# Reading the Surface of a DUF2267 Domain, One Swap at a Time

The target is a DUF2267 domain-containing protein, and the chain used here may be just one domain of it. The binder, a 66-residue minibinder, covers a mostly greasy surface built from several target helices. The target's first long helix supplies Ala2, Val5, Met6, Phe9, Leu13 and Leu20, with acidic Glu3 and Glu10 among them. Tyr38, Leu67, Gly70 and Ile71 add more surface from other helices, while Lys31, Arg34 and Asp74 bring charge.

Every structure and every verdict on binding below comes from computation; nothing has been tested at the bench.

Target sequence: MAEQVMSAFESSLDKTNVILKEIESAYGWPKEQRNQSYAALRTVLHLLRDRLPVSESAEFAQQLPVLLRGIYFDGWQPENVPIKLNRDDFLYEVRQGFPYDVEGGPQRVVQVVLDTLRRHVTQGEWQDVKSSMPRDLGAMIP

Starting binder sequence: QDPDIRLTIRVIKKMLYAEFPAIPDPNADNPGSLDPDERRYYRRIKRVLRRFKAWLRGDDDDDDDD

Structure prediction before any mutation:
């Protein structure tokens, strides 16, 4: 019980760093800018979390490494989800959490992070995430 | 310290506090009140968080540990 949880947490560090490395590689960022890859991941995860129904958000989170699962649920207010935002408001929120001027702007940040996450969860779970999203947001999901 | 990194550490401490209720409140860093087994778990948690923080700074070496 306690040891199993601790071991899962310890092993989740390397799994989390792999995900962050994939994001930095998509942009060609040097390792001195890893806070940017973290800001991108955290921002998109939180916005995705808040656009999913509670049950789907819980199911998606179970496929995240324990470290990222904790980050995913930080500040979560399940009584208020799914928050209804149109595409422009969603991208505005991305810029608030990721205030860096990068190639492709906030649209590409969303695509890079979601494409990275897609490679780390089952295809079935990813299809469930996509089908849970409003149509205009779903068009941004690879 | 990056505020986002500090927030991440706080969230992970709160998550692990729920799994290990004998460990002090994540906002209180008082390992001296823990028994030896609890102190060992607390040190392991802190080590993971320090490694994540160091990795985010770019302190990761050229060789991947895993």

Two binder helices do most of the work. Helix 1 lays Val11 and Ile12 near Phe9 and Gly70, with Glu19 against Val5. Helix 2 runs from Tyr41, near Ala2 and Met6, through Arg44, which forms salt bridges with Glu3 and Glu10, to Phe52 and Trp55 near Leu20. Each variant below is compared with the working design, meaning the best one so far.

## L7I + E19M

It is through L7I + E19M that the binder is modified, and its predicted affinity for the target falls. The working design stays as it was.

Both positions are on helix 1. Leu7 only grazes the target's Asp74, while Glu19 rests against the target's Val5. Methionine should suit a greasy neighbor like Val5 on paper, yet the model finds no arrangement of this variant it can trust. With no contacts to read, the cause stays open.

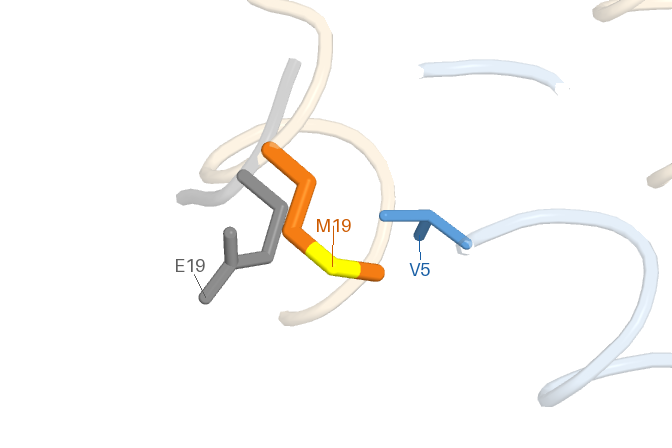
Close-up of E19M beside the target's Val5, with the old side chain in gray, the new one in orange and the target residue in blue. Dashes in these pictures mark polar contacts in a single prediction; a bond that most other predictions lack is treated as absent in the text.

## E19R + W55E

Binding of the binder after E19R + W55E is predicted to be worse than that of the working design, which is kept.

Glu19 again starts against Val5. Trp55, late in helix 2, covers the target's Asn17, Leu20, Lys21 and Arg34. The variant yields no reliable pose, so its new contacts are unknown. One likely factor is that glutamate, though it could attract Lys21 or Arg34, offers little greasy surface to Leu20. The swap at Glu19 may contribute too.

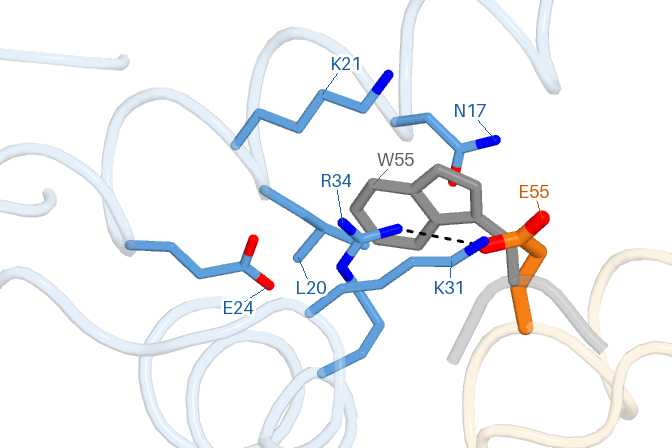
Close-up of W55E among the target's Asn17, Leu20, Lys21 and Arg34.

## L7R + V48M

L7R + V48M makes predicted binding much weaker, and the working design does not change.

Leu7 has only its slight touch on Asp74 to lose, and arginine brings a charge opposite to that aspartate's. Val48, in the middle of helix 2, sits against the target's Phe9, Glu10 and Leu13. Methionine is longer than valine and may be hard to fit there, but the modelled complex is too uncertain to show it. The pair also leaves the effect of Arg7 unresolved.

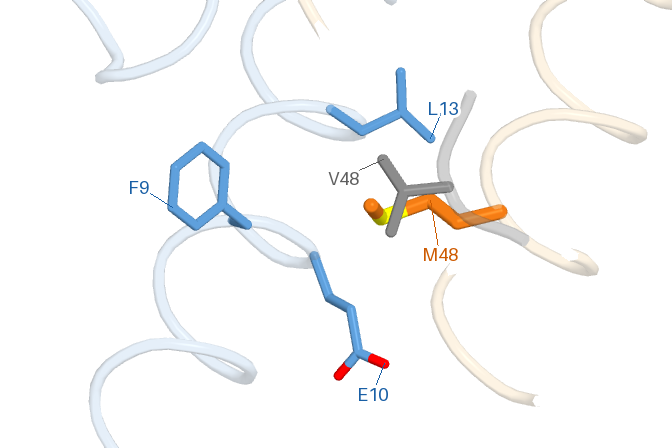
Close-up of V48M with the target's Phe9, Glu10 and Leu13.

## D29E + I45G

Modeling suggests that, upon D29E + I45G, the binder loses a great deal of affinity for the target. Neither swap is carried forward.

Asp29 lies in the loop between the helices and has no lasting contact with the target. Ile45, on helix 2, packs against the target's Met6 and Phe9. Glycine has no side chain to fill that place and also tends to loosen helices, so I45G is the likelier source of trouble. That remains an inference, since the predicted complex is not dependable enough to interpret.

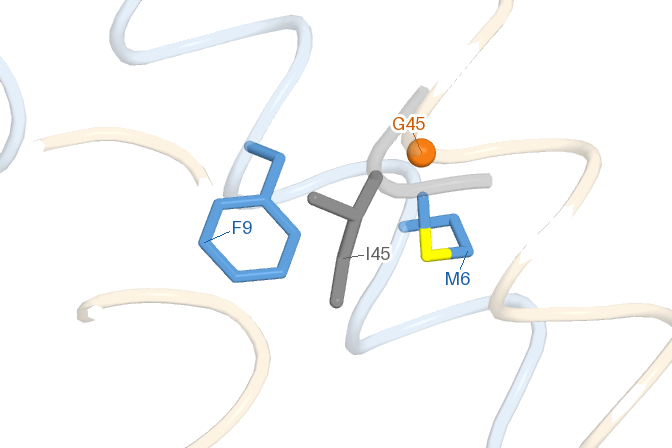
Close-up of I45G near the target's Met6 and Phe9.

## L7K + F52L

L7K + F52L against this target: strongly unfavorable, by prediction. The working design stands.

Lysine at position 7 could in principle attract Asp74. Phe52 is far more buried in the contact: its ring, on helix 2, touches the target's Leu13, Thr16, Leu20, Tyr38 and Leu67. Leucine is still greasy but smaller, so it may cover less of that group. The model does not commit to a pose, and the two swaps cannot be told apart.

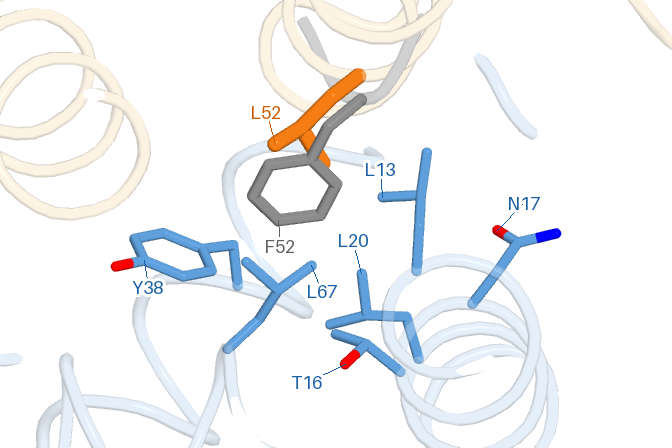
Close-up of F52L surrounded by the target's Leu13, Thr16, Leu20, Tyr38 and Leu67.

## W55M + D64N

It is through W55M + D64N that the binder is modified, and its predicted affinity for the target rises by a large margin. This variant becomes the working design.

Trp55 had covered Asn17, Leu20, Lys21 and Arg34. Met55 keeps Asn17 and Leu20, adds Leu13 and Thr16, and its backbone hydrogen-bonds to Arg34. Residue 64, in the acidic tail, touches nothing on the target before or after. Elsewhere, Thr8 reaches Leu67, Val11 reaches Ile71 and Asp60 hydrogen-bonds to Asn17, while Val48 loses Phe9 and Phe52 loses Thr16 and Leu20. Methionine's slim, greasy chain probably suits this patch, though D64N came along and its share is unknown.

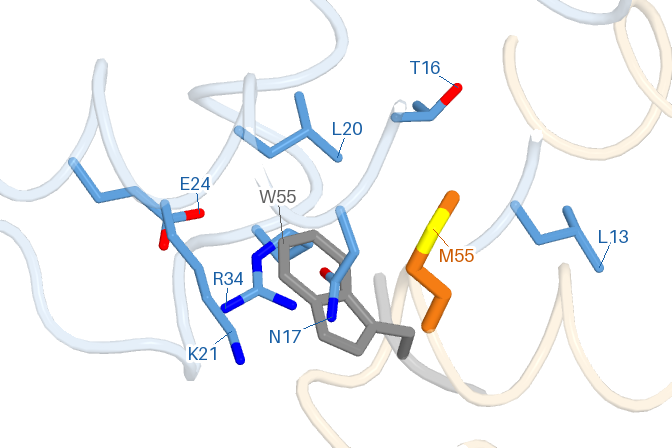
Close-up of W55M with the target's Leu13, Thr16, Asn17, Leu20 and Arg34.

## M15Q + L16I

Binding of the binder after M15Q + L16I is predicted to be worse than that of the working design, so both swaps are dropped.

These neighbors sit on helix 1. Met15 had packed against the target's Phe9 and Gly70; Gln15 meets Val5 instead. Leu16 had covered Met6 and Phe9; Ile16 now meets Ala2, Val5 and Met6. Thr8 gives up a hydrogen bond to Tyr38, and Val11 loses Gly70 and Ile71. Asp4 gains a hydrogen bond to Tyr38 but also comes near Asp74, where two negative charges should repel. That may be part of the cost.

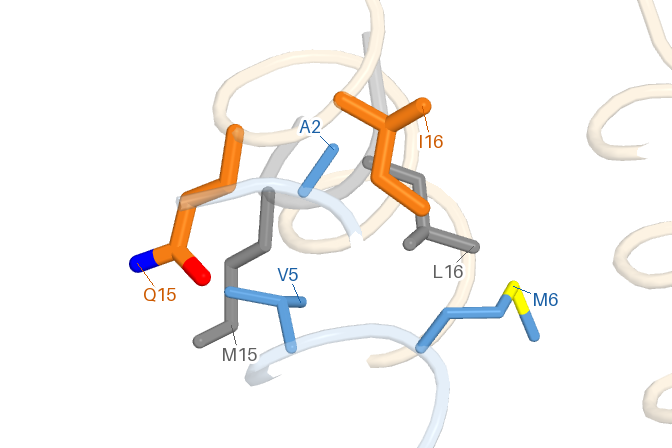
Close-up of M15Q and L16I with the target's Ala2, Val5 and Met6, the old binder laid onto the new pose.

## I12F + M15Q

I12F + M15Q makes predicted binding weaker, and the working design is retained.

Phe12 touches the same two target residues as Ile12 did, Phe9 and Leu67. Gln15 keeps Phe9 and loses Gly70, while its side chain hydrogen-bonds to the backbone of Val66. Glu19 gains Phe9, Phe20 gains Val5 and Asp60 gains Lys31. Against that, Asp4 leaves Tyr38, Thr8 leaves Leu67 and Leu16 leaves Met6. This mixed ledger does not explain the result.

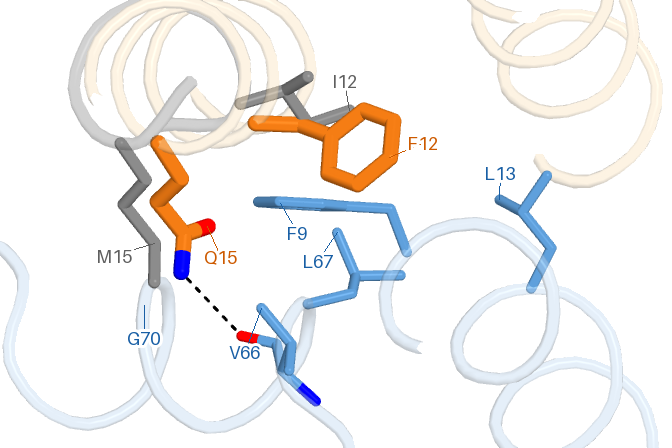
Close-up of I12F and M15Q with the target's Phe9, Val66, Leu67 and Gly70.

## T8A + L16I

Modeling suggests that, upon T8A + L16I, the binder gains affinity for the target. Both swaps enter the working design.

Thr8, on helix 1, had hydrogen-bonded to Tyr38 and packed against Tyr38, Leu67 and Ile71. Ala8 keeps only the packing on Tyr38. Ile16 holds on to Phe9 but leaves Met6. Asp4 also loses Arg42, and Ile12 and Met15 lose Phe9. In return, Glu19 and Phe20 both reach Phe9, and Phe20 reaches Val5. That extra greasy contact from Phe20 may help, but a simple tally would not foretell this gain, and neither swap can claim it alone.

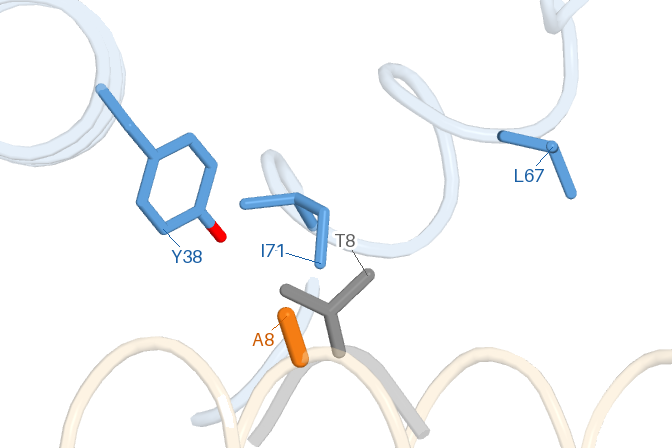
Close-up of T8A with the target's Tyr38, Leu67 and Ile71.

## Y41H + M55R

Y41H + M55R against this target: strongly unfavorable, by prediction. The working design is unchanged.

Tyr41 opens the helix 2 contact by packing on Ala2 and Met6 and hydrogen-bonding to Glu3, both to its side chain and to its backbone. Met55 touches Thr16, Asn17 and Leu20, with its backbone bonded to Arg34. No believable pose emerges for the variant. Placing a positive arginine near the target's own Arg34 probably hurts, but losing the tyrosine could matter as much.

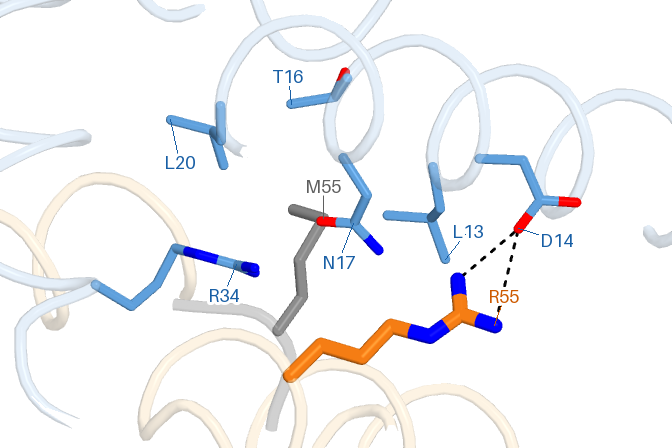
Close-up of M55R with the target's Thr16, Asn17, Leu20 and Arg34.

## R44G + L56I

It is through R44G + L56I that the binder is modified, and its predicted affinity for the target falls steeply. The working design carries on without them.

Arg44, on helix 2, forms salt bridges with Glu3 and Glu10 and packs on Met6. Glycine can do none of this, which is a likely reason for much of the loss. Leu56, farther along the helix, packs on Tyr38, and isoleucine is a similar greasy residue of another shape. The model is unsure how this variant would sit, so the part played by L56I is unclear.

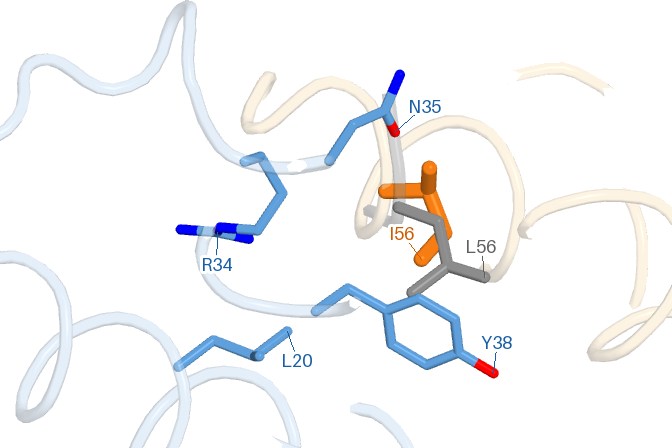
Close-up of L56I near the target's Leu20, Arg34, Asn35 and Tyr38.

## D4Y + M15Y

Binding of the binder after D4Y + M15Y is predicted to be far worse than that of the working design, which remains in place.

Asp4, near the start of helix 1, packs on Tyr38. Met15 now rests on Val66, Leu67 and Gly70. Tyrosine is bulkier than either residue it replaces, and a large ring at position 15 may crowd that surface. The prediction gives no settled pose to confirm this, and either tyrosine could be responsible.

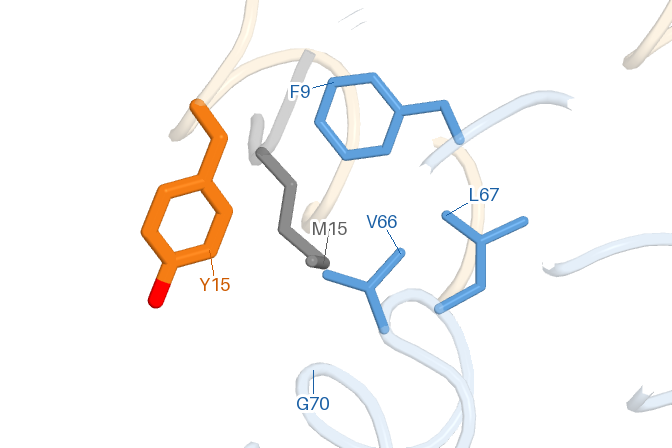
Close-up of M15Y near the target's Phe9, Val66, Leu67 and Gly70, the variant laid onto the earlier design's pose.

## L7R + M15Q

L7R + M15Q makes predicted binding stronger, and the variant becomes the working design.

Leu7 had barely met Arg42 and Asp74; Arg7 forms a salt bridge with Asp74. Met15 had packed on Val66, Leu67 and Gly70. Gln15 keeps Leu67, adds Phe9, and its side chain hydrogen-bonds to the backbone of Val66. Ile16 also gains Leu67. The new pairing of opposite charges at position 7 is a plausible source of benefit. M15Q appeared in two weaker variants earlier, so its value seems to depend on its surroundings.

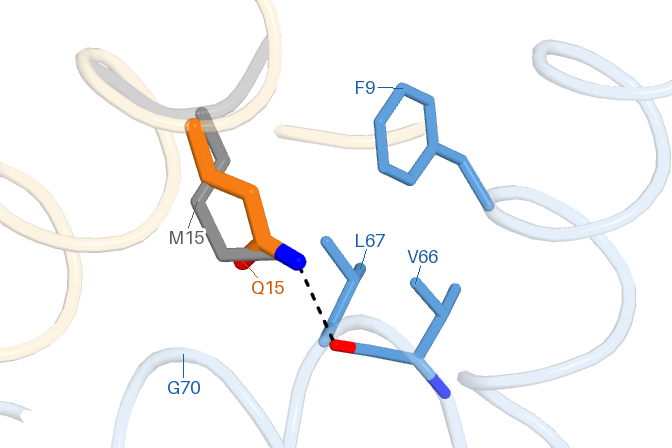
Close-up of M15Q with the target's Phe9, Val66, Leu67 and Gly70.

## I12F + V48A

Modeling suggests that, upon I12F + V48A, the binder retains its affinity for the target. With no clear gain, the working design is kept.

Ile12 touches Leu67, and Phe12 adds Phe9 and Leu13. Val48 had packed on Glu10 and Leu13, whereas Ala48 makes only faint contact with Met6 and Leu13. Asp4 and Ala8 gain Tyr38, Gln15 exchanges Leu67 for Gly70, and Ile16 loses Leu67. The larger ring at 12 may offset the smaller side chain at 48.

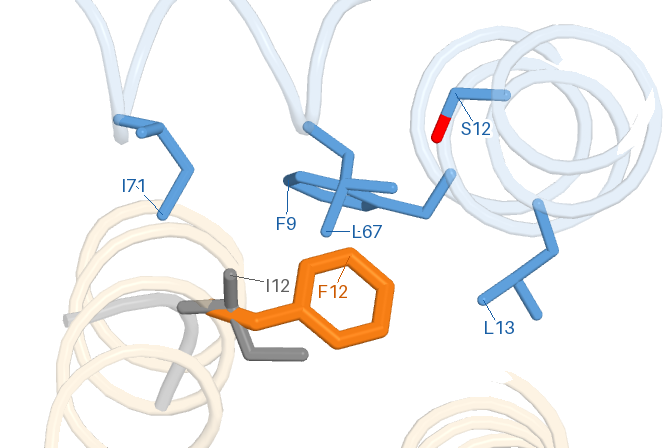
Close-up of I12F with the target's Phe9, Leu13, Leu67 and Ile71.

## R7A + V48A

R7A + V48A against this target: strongly unfavorable, by prediction. Both swaps are set aside.

Ala7 has no steady contact, so the salt bridge to Asp74 is gone. Ala48 leaves Glu10 and Leu13 for Phe9. Ile12 gains Phe9, but Gln15 loses both Phe9 and Leu67, and Ile16 loses Leu67. Because V48A cost nothing clear beside I12F, the missing charge at position 7 is the stronger suspect. It is not proven, since Phe12 may have been compensating there.

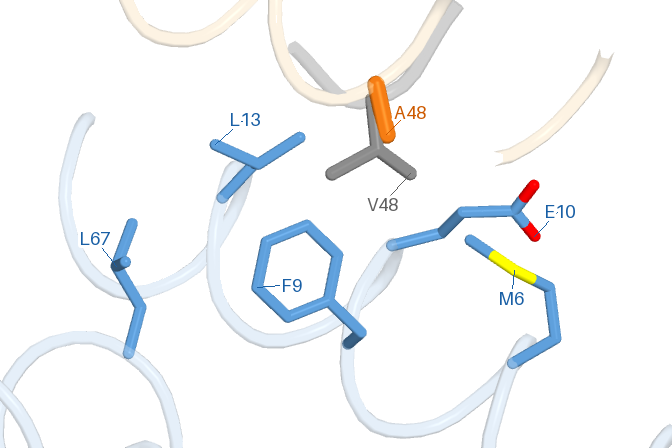
Close-up of V48A with the target's Met6, Phe9, Glu10, Leu13 and Leu67.

## I12F + F52L

It is through I12F + F52L that the binder is modified, and its predicted affinity for the target holds steady. The working design is not replaced.

Phe12 again adds Phe9 and Leu13 to Leu67. Leu52 keeps both contacts that Phe52 has in this design, Leu13 and Leu67. Arg7 now also packs on Asp74 and Gln15 on Val66, while Gln15 and Ile16 lose Leu67 and Met55 loses Leu20. Leucine is greasy enough to hold the same neighbors, which may be why little changes.

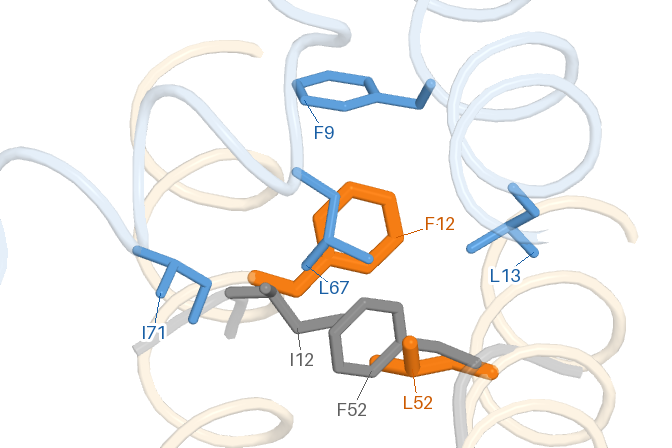
Close-up of I12F and F52L with the target's Phe9, Leu13, Leu67 and Ile71.

## I12F + R40E

Binding of the binder after I12F + R40E is predicted to be on par with that of the working design, which again stays.

Phe12 keeps Leu67 and adds Phe9. Residue 40, early in helix 2, has no steady target contact as arginine or as glutamate, so its change of charge has little to act on directly. Asp4 and Ala8 gain Tyr38 and Gln15 gains Gly70. Gln15 and Ile16 lose Leu67, and Met55 loses Leu20. Gains and losses seem to balance.

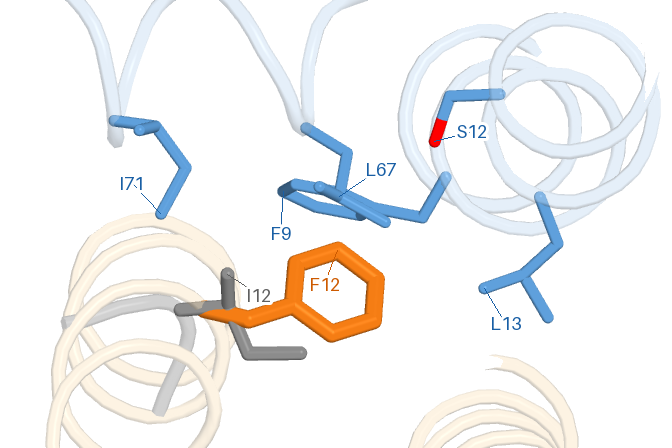
Close-up of I12F with the target's Phe9, Leu13, Leu67 and Ile71.

## E19K + L56R

E19K + L56R makes predicted binding much weaker, and neither swap is adopted.

Glu19 packs on Val5 and Phe9, and Leu56 packs on Tyr38. Both replacements are long and positively charged. The model offers no pose worth reading. Arginine probably replaces leucine's greasy contact poorly at position 56, but the lysine may share the blame.

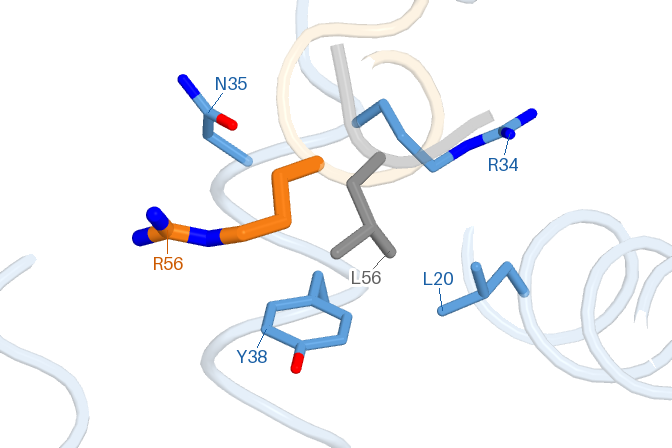
Close-up of L56R with the target's Leu20, Arg34, Asn35 and Tyr38.

## The design that comes out on top

The overall best is the L7R + M15Q variant, which also carries T8A, L16I, W55M and D64N from earlier rounds. Its predicted binding is far better than the starting design's, and its modelled interface is a confident one.

Final binder sequence: QDPDIRRAIRVIKKQIYAEFPAIPDPNADNPGSLDPDERRYYRRIKRVLRRFKAMLRGDDDDDNDD

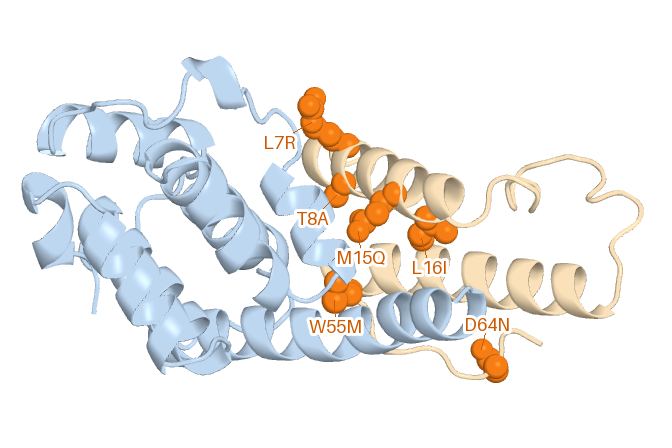
The whole final complex, with the target in pale blue, the binder in pale orange and the side chains that differ from the start as orange spheres.

## What this target wants from a binder

The predictions favor a greasy core with charges placed at particular spots. In helix 2, Ile45, Val48, Phe52, Met55 and Leu56 face Met6, Leu13, Leu20, Tyr38 and Leu67 on the target. Position 55 has the most telling history: methionine came with a large gain, while glutamate and arginine came with losses, always beside another swap. A slim, uncharged, greasy side chain looks best there. Glycine at 45 and arginine at 56 are best avoided, and isoleucine at 56 is unproven.

Some places have more give. Phenylalanine at 12 brought no gain in any pairing. Alanine at 48 and leucine at 52 each held level beside Phe12, yet each also appeared in a much weaker variant with a different partner.

Charge should answer charge. Arg44 faces Glu3 and Glu10, and Arg7 faces Asp74; variants that removed either one fared much worse, though never as single swaps. Arginine at 7 also failed beside V48M, so it is no guarantee. Tyr41, with its hydrogen bonds to Glu3, is worth keeping. So is Glu19, since methionine, arginine and lysine there all came with losses, for reasons the contacts leave unclear.

On helix 1, small or modest side chains at 8, 15 and 16 belong to the best design. Glutamine at 15 helped only once Ala8 and Ile16 were in place and Arg7 arrived with it, so the predictions favor judging these positions together, and avoiding a bulky tyrosine at 15.